A binder for this site on a RelE/ParE family toxin, from a type II toxin-antitoxin system of Alphaproteobacteria, faced a mixed chemical problem. It had to cover the tryptophan and leucines of a C-terminal loop and the largely nonpolar face of a helix, while also accommodating serine hydroxyls and exposed backbone. Burying nonpolar surface is generally favorable, but a polar group stripped of water needs a new partner.

Target sequence: MALPLVSSFSYYGESDAGAIKSDVKNTYDAGTSRLKARTLSRLKILAGLPRSQWHEGYFKKLSGACEGLWEIRFEADNVQQRPLGFHISDSEFVILYWAREKGDKFVPKKACEIALRRKAQVLNNGNLKHALWLALE

Starting nanobody: QVQLQESGGGLVQPGGSLRLSCAASGSTFSFPIMGWYRQAPGKQRELVAAINNIGGTKYADSVKGRFTISRDNAKNTVYLQMNSLKPEDTAVYYCTAFSLRTLEKYWGQGTQVTVSS

Modelled complex:
Amino acid sequence: MALPLVSSFSYYGESDAGAIKSDVKNTYDAGTSRLKARTLSRLKILAGLPRSQWHEGYFKKLSGACEGLWEIRFEADNVQQRPLGFHISDSEFVILYWAREKGDKFVPKKACEIALRRKAQVLNNGNLKHALWLALE
Amino acid sequence: QVQLQESGGGLVQPGGSLRLSCAASGSTFSFPIMGWYRQAPGKQRELVAAINNIGGTKYADSVKGRFTISRDNAKNTVYLQMNSLKPEDTAVYYCTAFSLRTLEKYWGQGTQVTVSS
Repeated sequence: MALPLVSSFSYYGESDAGAIKSDVKNTYDAGTSRLKARTLSRLKILAGLPRSQWHEGYFKKLSGACEGLWEIRFEADNVQQRPLGFHISDSEFVILYWAREKGDKFVPKKACEIALRRKAQVLNNGNLKHALWLALE
Repeated sequence: QVQLQESGGGLVQPGGSLRLSCAASGSTFSFPIMGWYRQAPGKQRELVAAINNIGGTKYADSVKGRFTISRDNAKNTVYLQMNSLKPEDTAVYYCTAFSLRTLEKYWGQGTQVTVSS
């Protein structure tokens, strides 16, 4: 039985007095046109193919200390961008932390630790994820 | 070619209600995000409401509590129930749909809503 395609994206953020505070959203919003376009291109692929057909150059399931996470892989502005996330359901992917990669290591070194802590928090409290409204702007 | 067709606009008195509909045709794919924008004469087009394919909704502050967006995925149709209408809601209302398959945002031709006594 094939898994459904991802059809919705969300991001980690805290609510404070009705405002969302999210380093993930801030990174996307402050990004260049190139960063935004390449992010959208990867989300298009993620939403358009079953997981069995994903190319490892674009998406990688992590192991070891990072077990339970996926990384989205692309270059923008001479930086290897590595948003980390997970499938909260068959149709919804949550971006937990916007990491970067240098020298085959995550920057910051604690990127997986932060993302895994946020994963646990989101699974316990749905108010810590927020819909990513693509193309409304 | 994807086409979005709005219907349900018209003239209504303040405090009245209207229900807008927008059907998408000409595609074999669904739209993860559908929504409504409006534009009054001399003003910029503004987002009114949006809905995703898992029940998430977003509203402009000016319409919260008065307008309700919904969708019928089987018909590729989005609806906007507009209650407690005010003269400032007078505008052309445009349906929109976004496809992750094409990375394009599609627009309808618009339907006029006029709130006047």

All structures and outcomes here came from computation, and no affinity was measured. Numbering is sequential along each chain, not by an antibody scheme. Each mutant was compared with the parent sequence, meaning the best design up to that point.

## Mutant 1: position 53

Changing the binder's Asn53 to Thr, in CDR2, left predicted affinity about the same. Asn had packed against target Ser7 and hydrogen bonded to it, including to its backbone. Thr kept the packing and bonded to target Ser7 and Ser8, apparently an even trade between small polar side chains. The parent sequence was retained.

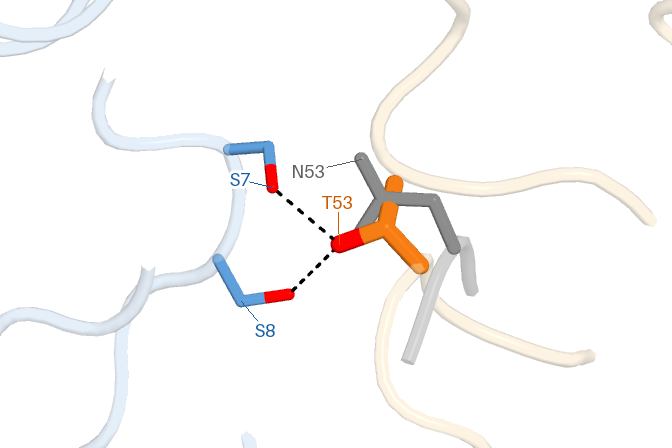
Asn53 to Thr beside target Ser7 and Ser8, with the old side chain gray, the new one orange and target residues blue. Dashes in these pictures mark polar contacts in a single prediction; only those that persist from model to model count as bonds in the text.

## Mutant 2: position 100

Leu100 to Glu, in CDR3, was predicted to be severely damaging. Leu had rested against target Phe9 and Ala47, whereas the mutant could not be placed on the target reliably. A carboxylate probably paid too much for leaving water to enter this nonpolar patch. Leu stayed.

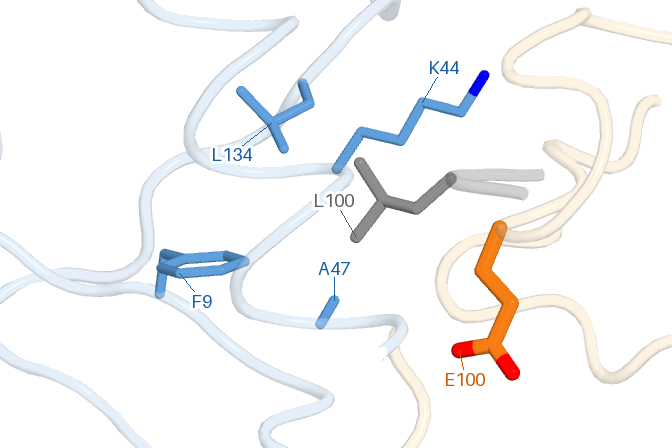
Leu100 to Glu, overlaid on the parent's pose, with target Phe9, Lys44, Ala47 and Leu134.

## Mutant 3: position 56

With Gly56 to Asp, in CDR2, the modelled interface improved. Gly had only grazed target Trp133, while Asp packed against both that residue and target Ala131. The gain plausibly came from putting a side chain where there had been none. This mutant became the parent sequence.

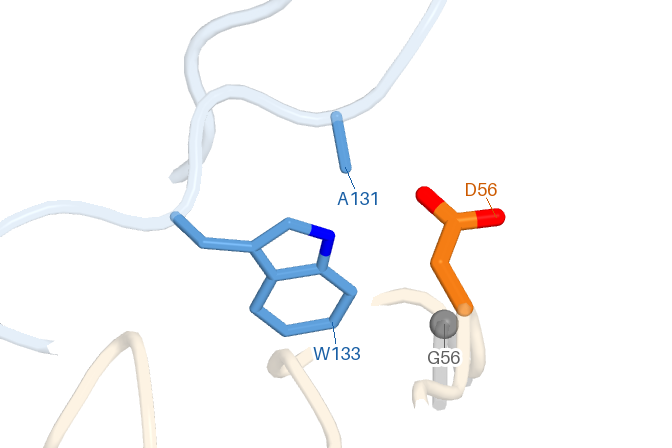
Gly56 to Asp next to target Ala131 and Trp133.

## Mutant 4: positions 50 and 101

Ala50 to Glu in CDR2, together with Arg101 to Ala in CDR3, was predicted to diminish binding sharply. Ala50 had lain against target Trp133 and Leu136, and the backbone of Arg101 had hydrogen bonded to target Lys44. No dependable pose emerged for the mutant. A larger, charged residue against nonpolar groups was the likelier culprit, though the changes were not separated. Both were dropped.

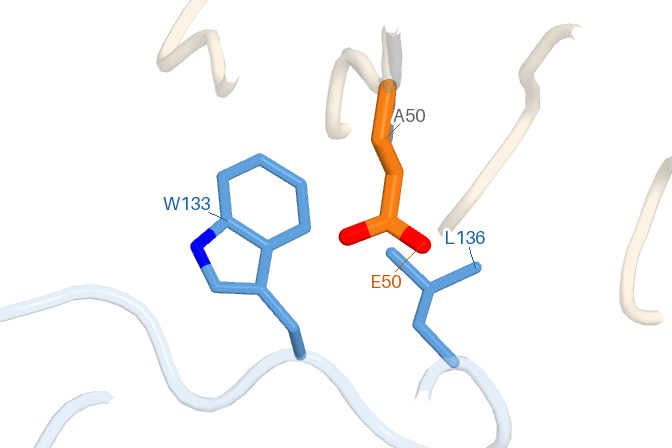
Ala50 to Glu, superimposed on the parent's pose, with target Trp133 and Leu136.

## Mutant 5: position 101

Arg101 to Val was predicted to be tolerated, with no clear gain or loss. The hydrogen bond to target Lys44 survived, as it came from the binder's backbone. The long, positive side chain therefore seemed dispensable in this background. The parent sequence kept Arg.

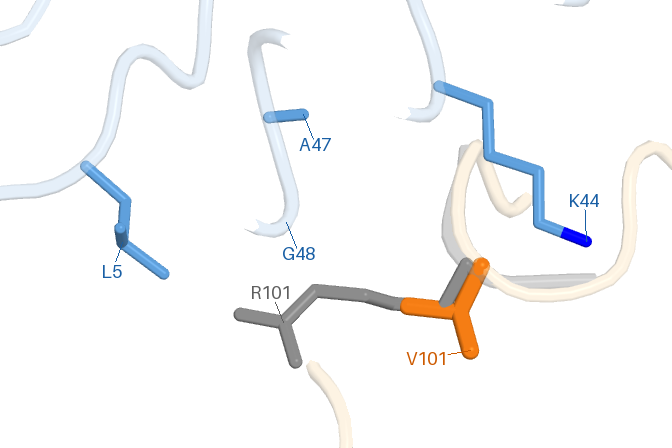
Arg101 to Val near target Leu5, Lys44, Ala47 and Gly48.

## Mutant 6: positions 98 and 105

Predicted affinity was lower after two CDR3 changes, Phe98 to Leu and Lys105 to Arg. Phe had covered target Leu134 and Ala135, but Leu reached only Ala135. Arg preserved the hydrogen bond to the backbone of target Ala135, while its packing shifted from that residue to target Leu136. The binder's Leu100 and Leu103 also lost touch with target Leu43 and Leu40, respectively. Thinner nonpolar packing may explain the decline, but neither change could be blamed individually, and neither was kept.

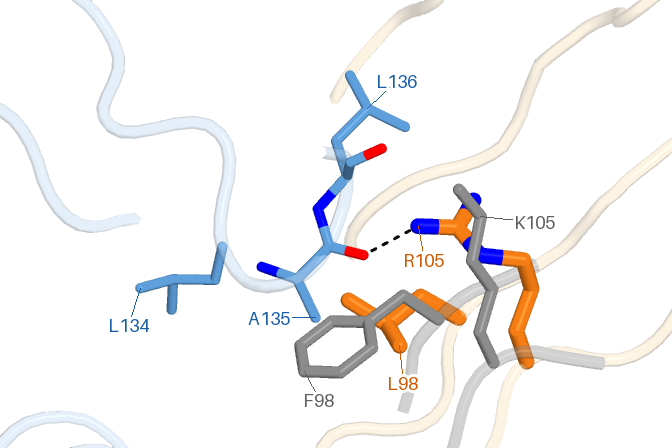
Phe98 to Leu and Lys105 to Arg alongside target Leu134, Ala135 and Leu136.

## Mutant 7: position 50

Ala50 to Gly made little difference to predicted binding. Without the methyl group, packing against target Trp133 and Leu136 dwindled to a faint touch. That packing seemed to contribute little, so any constraint here was more likely a limit on size or charge. Ala remained.

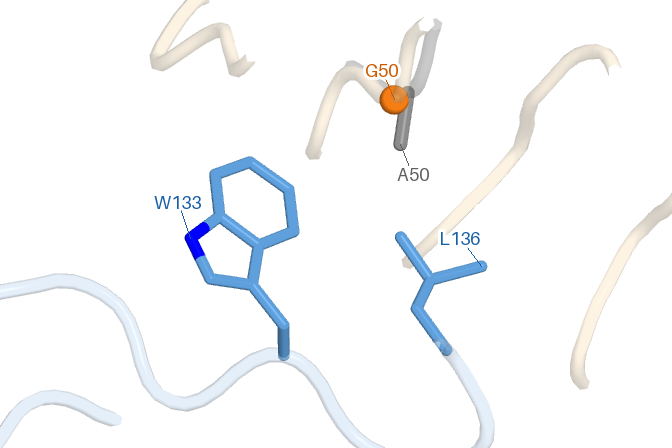
Ala50 to Gly facing target Trp133 and Leu136.

## Mutant 8: positions 51 and 103

The modelled interface deteriorated when Ile51 to Gly in CDR2 was combined with Leu103 to Asn in CDR3. Position 51 only brushed target Trp133, before and after. Leu103 had packed on target Leu40 and Lys44; Asn stayed against Lys44 and hydrogen bonded to it, but gave up Leu40. Elsewhere, binder Lys58 gained contact with target Leu136, and binder Asn53 stopped packing on target Ser7. Either the lost nonpolar contact or a CDR2 loosened by Gly could have been responsible. The pair was discarded.

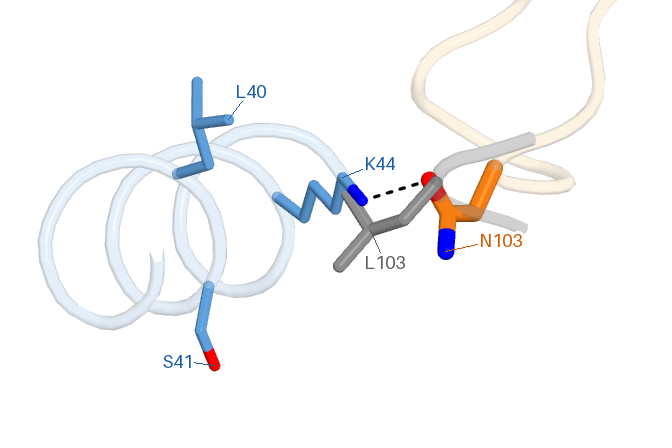
Leu103 to Asn by target Leu40, Ser41 and Lys44.

## Mutant 9: positions 32 and 53

Pro32 to Asn in CDR1, paired with Asn53 to Thr, was predicted to boost binding. Pro, which has no hydrogen bond donor, had scarcely met target Ser7, whereas Asn bonded to its backbone. Thr53 again bonded to target Ser7 and Ser8. Since Thr53 alone had been neutral in an earlier parent, Asn32 or the combination probably supplied the gain. Both changes entered the parent sequence.

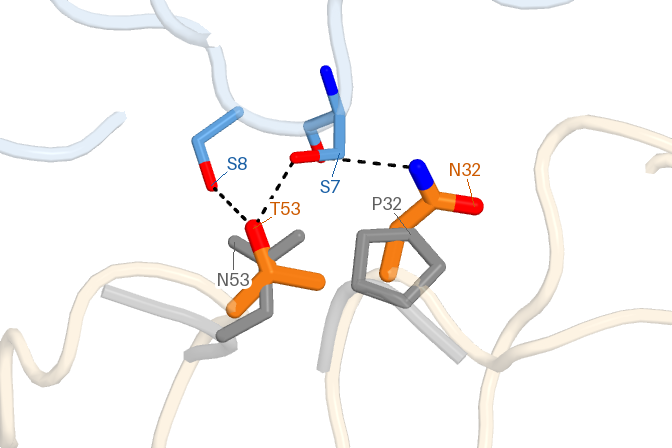
Pro32 to Asn and Asn53 to Thr around target Ser7 and Ser8.

## Mutant 10: positions 28 and 101

Thr28 to Ser in CDR1, with Arg101 to Val, gave a much lower predicted affinity. Position 28 made no consistent target contact in either form, and Val101 kept the backbone bond to target Lys44, so local contacts did not explain the result.

The interface had shifted elsewhere. Binder Asn32 and Thr53 lost their bonds to target Ser7 and Ser8, respectively, and binder Leu100 left target Leu43. New contacts, from binder Phe31 to target Leu5 and Ser7 and from binder Asn52 to target Ser8, apparently did not compensate. Val101 had been tolerated before, but in a different background, so the cause remained open. Neither change was adopted.

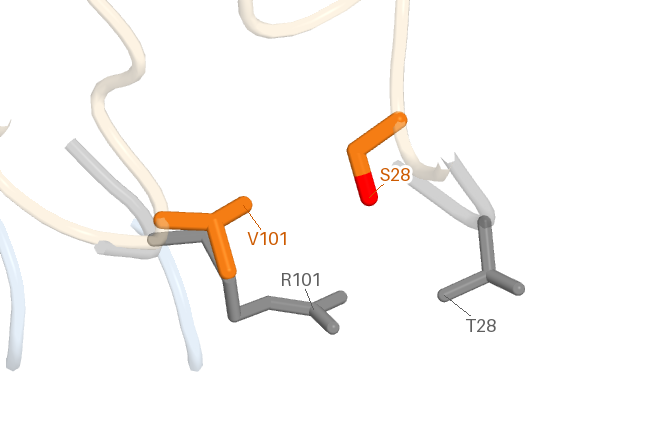
Thr28 to Ser and Arg101 to Val, with no target residue near enough to be drawn.

## Mutant 11: positions 57 and 105

Thr57 to Ser in CDR2 and Lys105 to Pro were together predicted to leave binding essentially unchanged. Position 57 skimmed target Trp133 either way. Pro gave up both the packing and the hydrogen bond that Lys had made with target Ala135, while the binder's framework Tyr37 gained packing on target Leu136. The Lys contacts were thus probably minor or replaceable. The parent sequence stood.

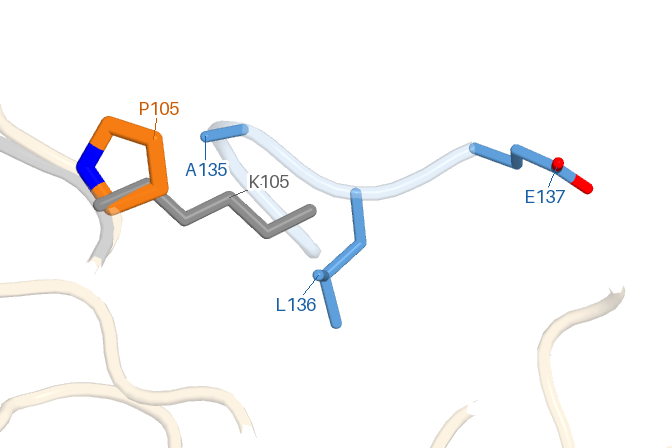
Lys105 to Pro near target Ala135, Leu136 and Glu137.

## Mutant 12: positions 51 and 52

For Ile51 to Asn with Asn52 to Ile, both in CDR2, the modelled interface deteriorated badly. Asn52 had packed on target Trp133, which Ile51 hardly reached, and the mutant had no trustworthy pose. In nanobodies, position 51 usually points into the core, so a polar residue might have unsettled the loop. Alternatively, branched Ile52 might have fitted poorly beside the target's ring. Neither change was carried forward.

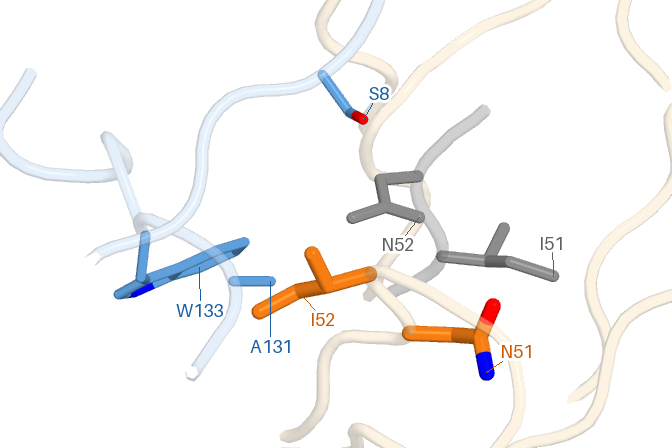
Ile51 to Asn and Asn52 to Ile with target Ser8, Ala131 and Trp133.

## Mutant 13: position 56

Predicted affinity held steady with Asp56 to Asn. The amide packed on target Ala131 and Trp133 as Asp had, and removed a like-charge pairing with target Glu92. That this brought no clear gain suggested that filling the space mattered more than charge. Asp was kept.

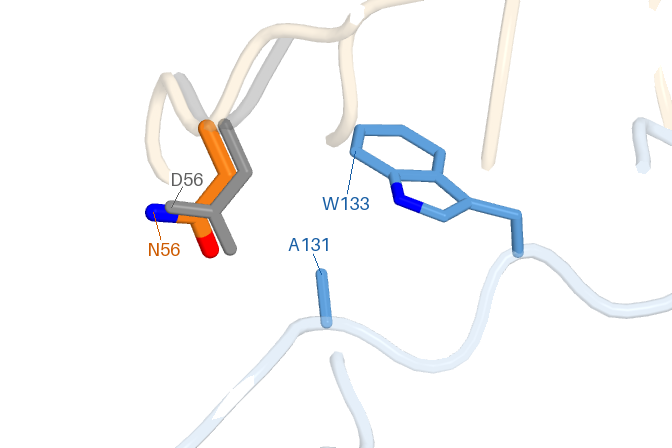
Asp56 to Asn against target Ala131 and Trp133.

## Mutant 14: positions 50 and 51

Ala50 to Glu, this time with Ile51 to Trp, was predicted to be highly damaging. Ala50 had packed on target Trp133, with Ile51 at the margin of that contact, and the mutant found no convincing placement. Both mutants carrying Glu50 had now fared this way, which strengthened the suspicion against it, although bulky Trp51 could also have distorted CDR2. The parent sequence was unchanged.

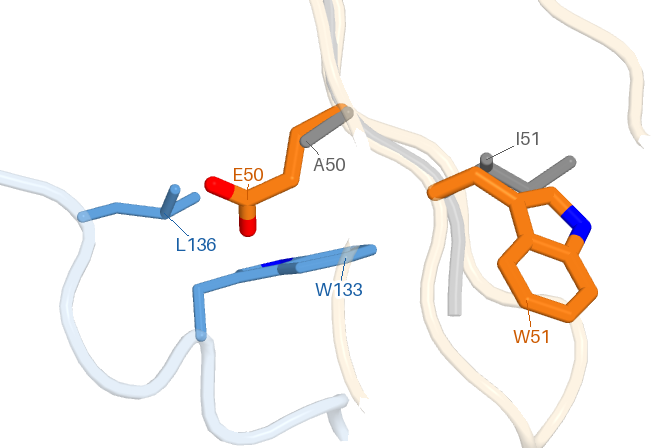
Ala50 to Glu and Ile51 to Trp, laid onto the parent's pose, with target Trp133 and Leu136.

## Mutant 15: position 52

Asn52 to His was predicted to diminish binding. His kept the packing on target Trp133, extended it to target Ser8 and Ala131, and hydrogen bonded to the backbone of target Leu132. However, binder Thr53 lost its packing on target Ser7 and its bonds to Ser7 and Ser8. The larger ring seemed to make its own contacts at its neighbor's expense, and Asn was retained.

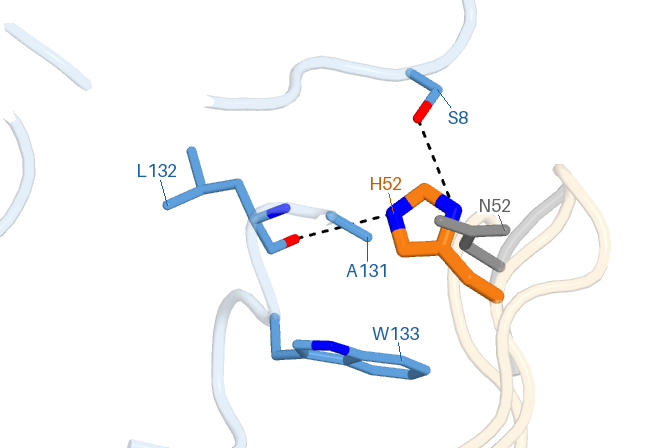
Asn52 to His among target Ser8, Ala131, Leu132 and Trp133.

## The resulting design

The best design overall was mutant 9, carrying Pro32 to Asn, Asn53 to Thr and Gly56 to Asp. Its predicted affinity was much higher than that of the starting nanobody, although confidence in the modelled interface was only moderate.

Final sequence: QVQLQESGGGLVQPGGSLRLSCAASGSTFSFNIMGWYRQAPGKQRELVAAINTIGDTKYADSVKGRFTISRDNAKNTVYLQMNSLKPEDTAVYYCTAFSLRTLEKYWGQGTQVTVSS

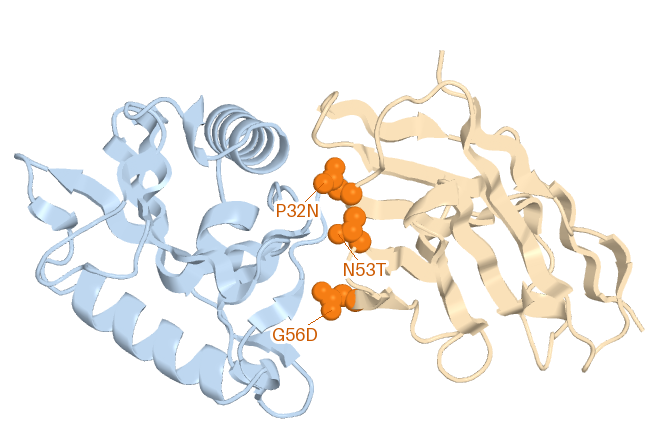
The whole final complex, with the target pale blue, the binder pale orange and side chains that differ from the start as orange spheres.

The predictions favored nonpolar CDR3 side chains over the target's helix and C-terminal loop. The clearest case was binder Leu100, set among target Phe9, Leu43, Lys44, Ala47 and Leu134. Support for binder Phe98 on target Leu134 and Ala135, and for binder Leu103 on target Leu40, came only from paired changes.

Around target Trp133, the models favored compact binder residues: Ala or Gly at 50, Asn at 52, and Asp or Asn at 56, with Ile33 and Lys58 as untested neighbors. At target Ser7 and Ser8, they favored small hydrogen-bonding partners, namely binder Asn32 with Thr53.

The predictions argued against a carboxylate at binder position 100 and probably at 50, against His at 52, and, less certainly, against replacing Ile51. Positions 101 and 105 seemed more permissive, but a change tolerated in one design was not assured of being tolerated in another.